# Shaping a minibinder interface, one side chain at a time

The target is a bacterial protein annotated as "RNA signal recognition particle 4.5S RNA": MSYIDGFVVAVPVANREAYLALAERAAEVFMENGALRTVEAWGDDVPEGKVTDFRRAVAAKPEEVVVFSWIEWPSKAVRDAAMPKVMEDPRMPQPGEAAIPFDGKRMIYGGFQPILDRAKGGA

The starting binder has 67 residues: GKKPKRTTIRVEREEDPEYGLVFTLTLLEENDDGEFVPVASVDYKHPGITYSSLFPLYFEFLDLVNN

Folding the sequences together gives this model.
Amino acid sequence: MSYIDGFVVAVPVANREAYLALAERAAEVFMENGALRTVEAWGDDVPEGKVTDFRRAVAAKPEEVVVFSWIEWPSKAVRDAAMPKVMEDPRMPQPGEAAIPFDGKRMIYGGFQPILDRAKGGA
Amino acid sequence: GKKPKRTTIRVEREEDPEYGLVFTLTLLEENDDGEFVPVASVDYKHPGITYSSLFPLYFEFLDLVNN
């Protein structure tokens, strides 16, 4: 049964390249530790909601775009075993390194069990 | 003090009888002999920790050790 880690983060538009560079390094680490797929989606058509919305969820500032990201794992067990190893990898943000290109305190995240999973073109 | 040499972070997990899953994050610093020795460590031991918690705990630990 697959398993998903989901993320929403507010990223300053000016930091898109730095964000992508970090995301590329992190993606390599996830994939090397058993992830099947990872996606980083730069906000394009993100409407304001009456009660809540993606921007409010992460307290996005006017100069920031919402990034919606996820990691697909073959199972929760594989994901759980991978997480400490991923966080120890030197490609992840390190002490003394330049500040990460977004405010990590406003990032939201979690683990999700798919309850519906359809794919077109099951080749 | 002077800028430290190379550093790395160790992440250890443990099953605690009271709290369940807990994590210890340790900053290791290379000494003059090339050995990585622990210089700071935090036990994150409280209810409700999951493997997802490693993301915020890691950022919290980085903020702590970068001050």

The site on the target comprises a helix carrying R79, D80, M83, P84, M87 and E88, a proline-rich stretch from P90 to M107, and a strand bearing Y109 to G111. Much of this surface is nonpolar.

The binder meets it with a helix and part of a sheet. On the binder's helix, Y51, L54 and F55 face the target's helix, S52 and P56 reach its strand, and Y58, F59, L62, V65 and N66 follow its proline-rich stretch. From the binder's sheet, V11 meets the target's helix, while I9 and L27 rest against target P95.

All structures and outcomes here are computed predictions of binding, not measurements. Each step makes a change to the incumbent, the design leading at that point, and is compared with it.

## Facing the target's helix

Step 1 makes R13P in the binder's first strand, and the design ranks better. The arginine has no consistent partner on the target, whereas the proline lies against target P84. A compact nonpolar ring plausibly suits that neighbour more than a long, charged side chain does. R13P is carried forward.

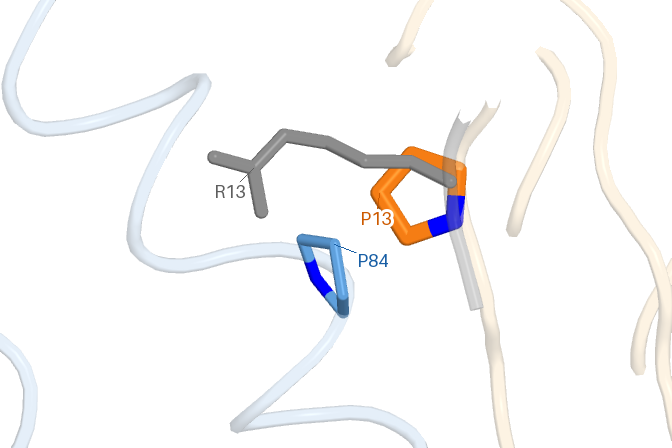
R13P beside target P84, with the old side chain in gray, the new one in orange and the target in blue. Here and below, any dashes link polar atoms that lie close in one sampled model; the description keeps to bonds found in a majority of the models.

Step 2, L54F in the binder's helix, ranks far worse. The leucine sits against target M83, P84 and M87, but with phenylalanine the binder cannot be placed reliably. Both residues are hydrophobic, so the likely problem is the size and shape of the ring. The incumbent keeps L54.

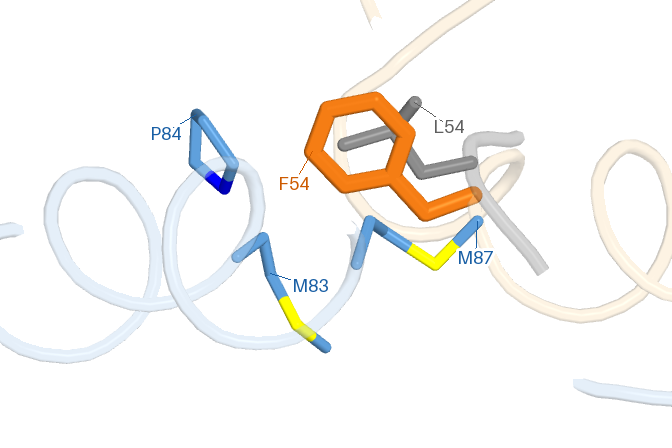
L54F with target M83, P84 and M87.

In step 3, Y51P near the start of the binder's helix ranks worse. Tyrosine spans target D80, M83 and P84, while proline reaches only D80. Farther along, binder F59 trades a contact with target F102 for one with P93. The lost coverage of the target's helix probably matters, and Y51 stays.

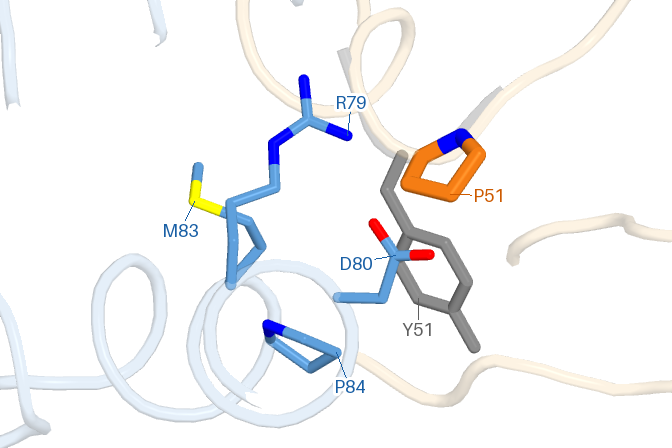
Y51P with target R79, D80, M83 and P84.

Step 4 tries Y51A, which also ranks worse. Alanine keeps the contact with target D80 and loses M83 and P84, although binder F55 gains a contact with target Y109. Alanine is comfortable in helices, so the shared result with proline points to the missing tyrosine side chain more than to backbone strain.

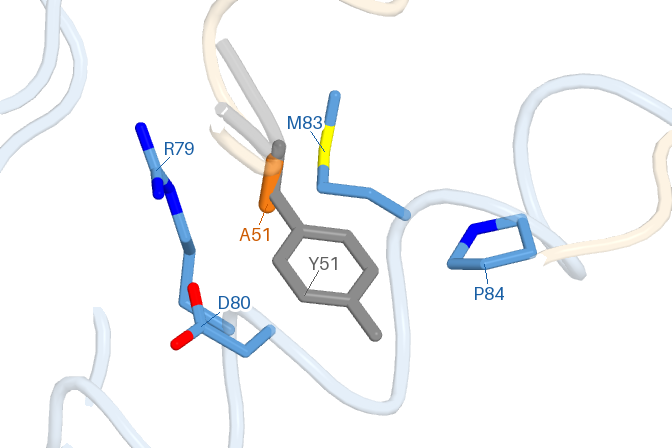
Y51A alongside target R79, D80, M83 and P84.

Step 5 is Y51R, and it ranks far worse. No dependable arrangement of the complex emerges. Arginine might seem a good partner for target D80, but it would also bring positive charge near target R79 and remove the ring lying over M83 and P84. Length alone apparently cannot replace that aromatic surface, and the incumbent stands.

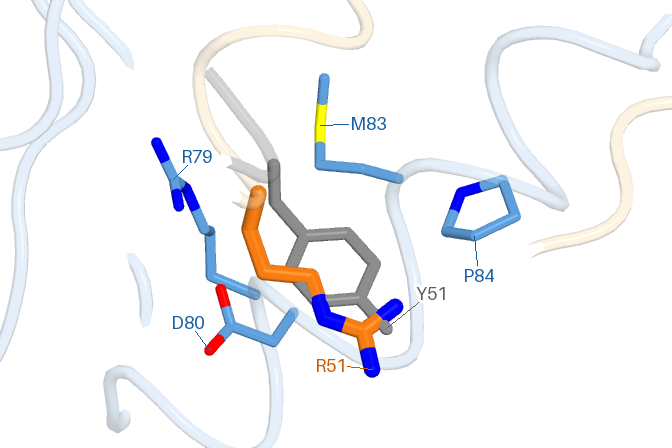
Y51R near target R79, D80, M83 and P84.

## The rim and the centre of the site

Step 6 introduces T8R in the binder's first strand, and this variant ranks better. Threonine makes no lasting contact with the target, while arginine extends to target P90. No salt bridge appears, so the benefit may come from reach, with the long side chain lying against the proline ring. T8R joins R13P in the incumbent.

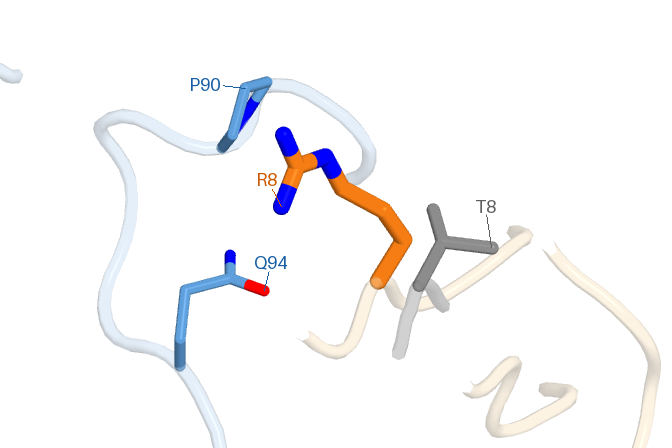
T8R with target P90 and Q94.

With F55P in the binder's helix, step 7 ranks better. Phenylalanine touches target F7, F30, M83 and M87. Proline keeps the methionines, gives up F7 and F30, and adds target Y109. Elsewhere, binder S52 now meets target G110, binder F59 meets target P93, and binder D63 forms a salt bridge with target K105.

Proline is usually costly within a helix, though less so near its beginning. The new contacts spread along the binder's helix suggest that the smaller residue lets it settle differently against the target. F55P is carried forward.

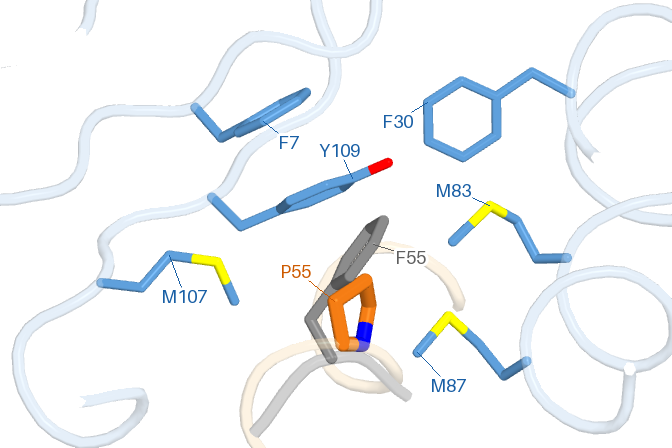
F55P among target F7, F30, M83, M87, M107 and Y109.

## The binder's third strand and helix

Step 8 makes V39I in the third strand, and the ranking is about the same. Neither residue has a steady contact with the target, so a slightly larger branched side chain has little opportunity to matter. The incumbent retains V39.

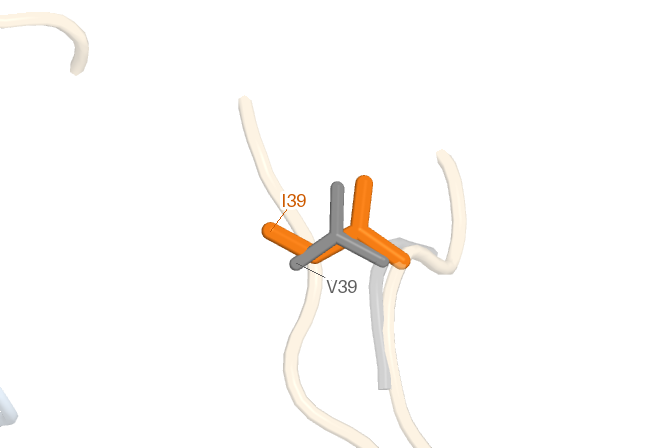
V39I, with no target residue close enough to be drawn.

Step 9, F59I in the binder's helix, ranks about level with the incumbent. Phenylalanine contacts target P93, F102, G104 and M107, whereas isoleucine keeps only G104 and M107. The ring's extra reach seems dispensable when another sizeable hydrophobic residue takes its place. The change is not adopted.

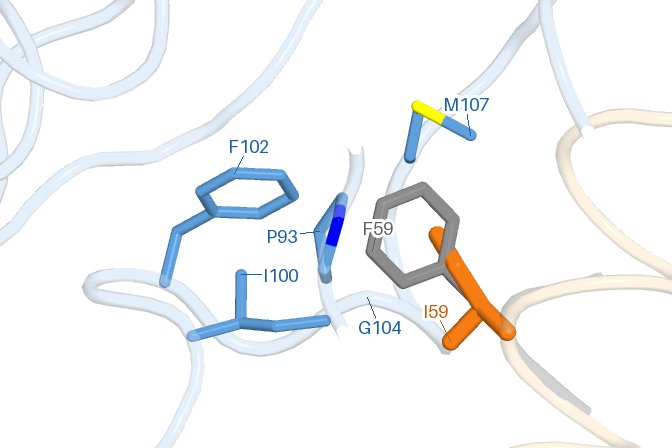
F59I with target P93, I100, F102, G104 and M107.

In step 10, D43T in the third strand leaves the ranking essentially unchanged. The change removes a negative charge, but neither aspartate nor threonine engages the target in a sustained way. D43 remains.

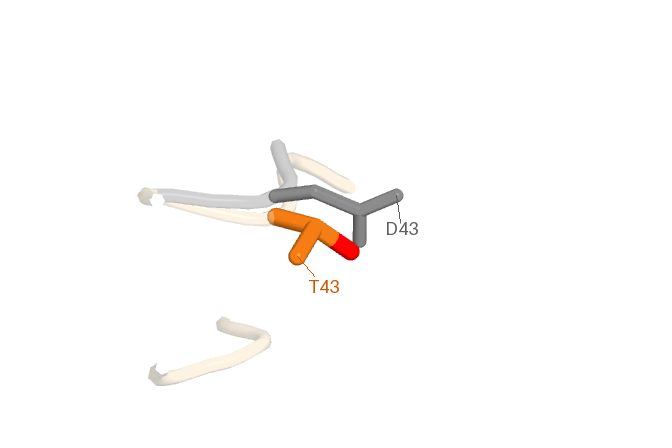
D43T, with no target residue near enough to show.

Step 11 returns to the binder's helix with L54T, which ranks far worse. Leucine's fit against target M83, P84 and M87 gives way to a complex with no trustworthy placement. Threonine is shorter, polar and less favorable in a helix, and any of these could count against it on this nonpolar patch.

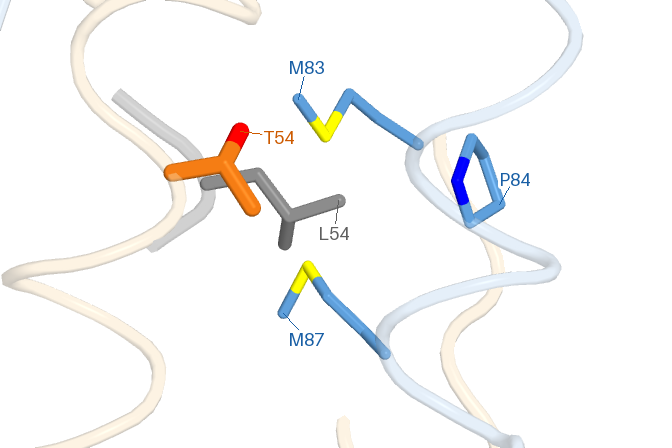
L54T beside target M83, P84 and M87.

Step 12 tries L54Q, and it too ranks far worse. The binder's position is again uncertain, so there are no new contacts to read. Glutamine has ample length and suits helices, but it would present a polar amide to target M83, P84 and M87. Taken with phenylalanine and threonine, it suggests that this position needs both nonpolar character and a leucine-like shape. L54 stays.

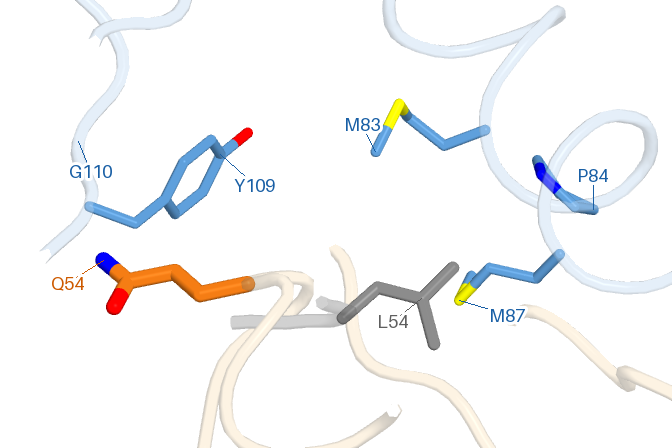
L54Q with target M83, P84, M87, Y109 and G110.

## Around target E88 and the proline-rich stretch

Step 13 places L27F in the binder's second strand, with no real shift in rank. Leucine and phenylalanine both lean on target P95. The position seems to have room for a larger hydrophobic group without rewarding it, and the incumbent keeps L27.

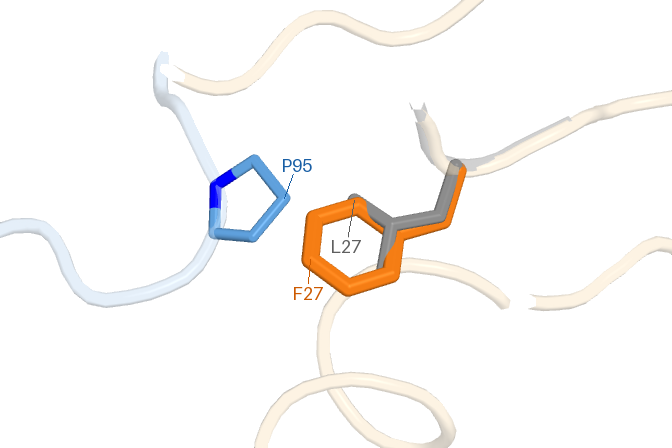
L27F beside target P95.

Step 14, R10H in the first strand, ranks about the same. Arginine only grazes target E88, while histidine forms a hydrogen bond to it. One possible reason this brings no gain is that an exposed hydrogen bond largely replaces bonds to water. R10 is retained.

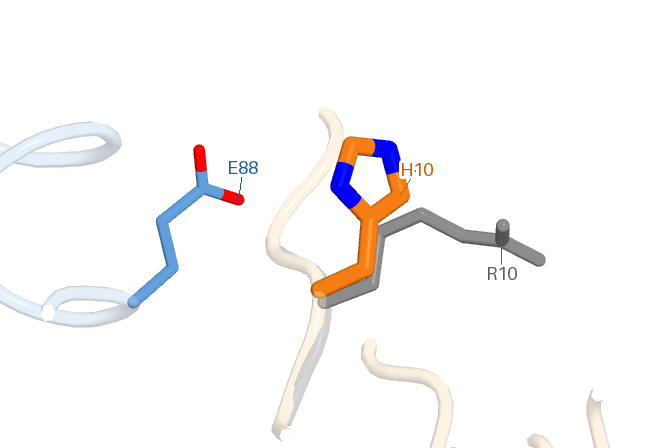
R10H next to target E88.

In step 15, F59P in the binder's helix ranks far worse. Phenylalanine lies against target P93, F102, G104 and M107, but the proline variant has no reliable docked position. Since isoleucine is tolerated here, losing the aromatic ring is an unlikely explanation on its own. Proline lacks the backbone NH needed in mid-helix and offers less reach, so it may both distort the helix and leave this patch uncovered. F59 stays.

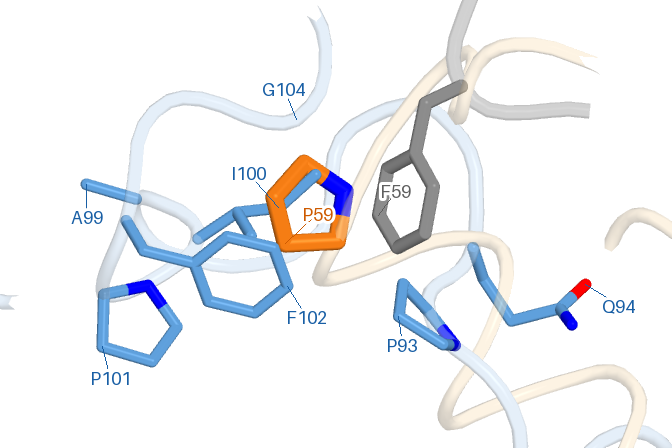
F59P laid onto the incumbent's pose, with target P93, Q94, A99, I100, P101, F102 and G104.

## The binder's first strand and the loop before its helix

Step 16 makes V11L in the first strand, and the design ranks worse. Both residues contact target P84, M87 and E88, and both keep a backbone hydrogen bond to E88, so the contacts do not explain the result. Valine's stronger preference for strands is one possibility. The incumbent keeps V11.

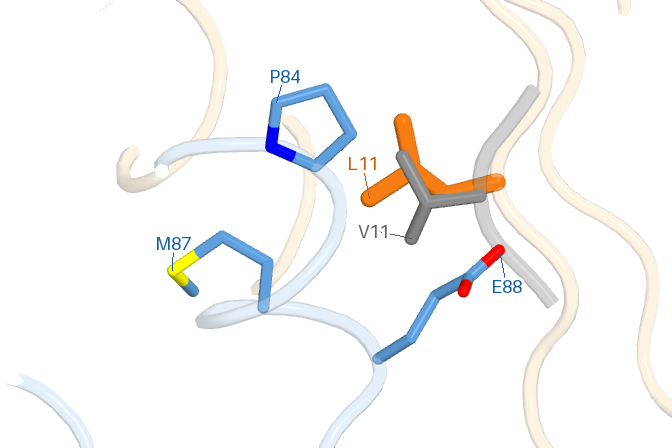
V11L with target P84, M87 and E88.

Step 17, I49G in the loop leading into the binder's helix, ranks worse. Neither residue holds a contact with the target, yet binder L54 loses touch with target P84. The effect is probably indirect: glycine removes a side chain and loosens the backbone, which may leave the helix less well supported. I49 is kept.

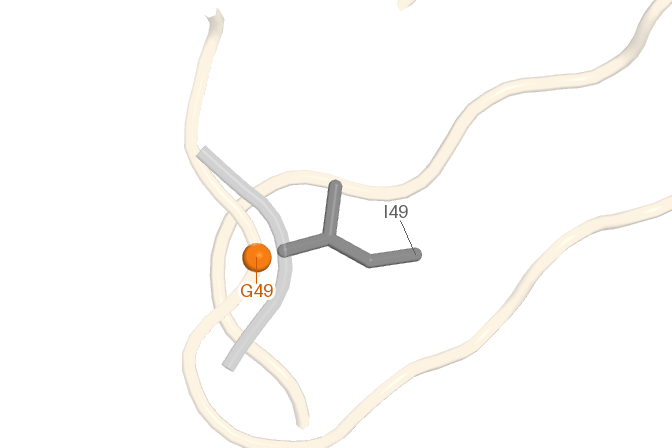
I49G, with no target residue close enough to appear.

## What the target asks of a binder

The best design overall is T8R+R13P+F55P. It ranks far better than the start, and its interface is predicted with confidence.

Its sequence is: GKKPKRTRIRVEPEEDPEYGLVFTLTLLEENDDGEFVPVASVDYKHPGITYSSLPPLYFEFLDLVNN

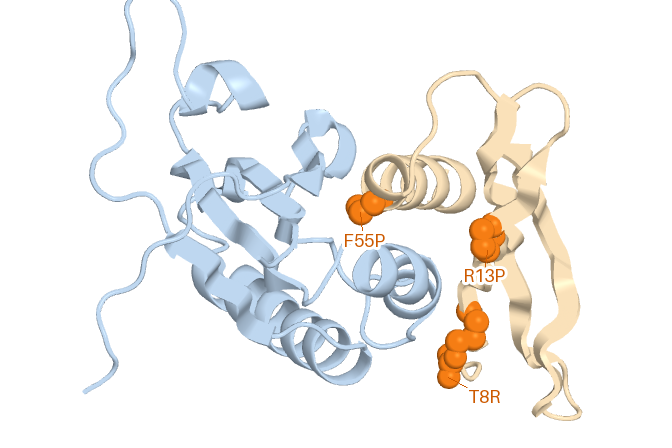
The whole final complex, with the target in pale blue, the binder in pale orange and the side chains of T8R+R13P+F55P as orange spheres.

The predictions favor closely fitted, largely nonpolar cover for target M83, P84 and M87. On the binder, that means leucine at 54, tyrosine at 51 and valine at 11, each of which outranks every replacement tried. Proline is preferred to phenylalanine at binder position 55 and to arginine at 13. At the rim, a long arginine at 8 is favored and reaches target P90.

Along the target's proline-rich stretch, the predictions allow more choice among hydrophobic residues: phenylalanine or isoleucine at binder position 59, and leucine or phenylalanine at 27. Binder I9, L62 and V65 also gather around target P95. Modelled polar contacts link binder S52 to target R79 and G111, binder Y58 to target P93 and Q94, binder D63 to target K105, and binder N66 to target G96, though no step tests these directly.

For predicted binding, the binder changes to avoid are a bulky ring or a polar group at 54, a small or positively charged residue at 51, leucine at 11, glycine at 49 and proline in mid-helix at 59. Proline has to be judged by its position, since the same residue ranks better at 13 and 55, worse at 51 and far worse at 59.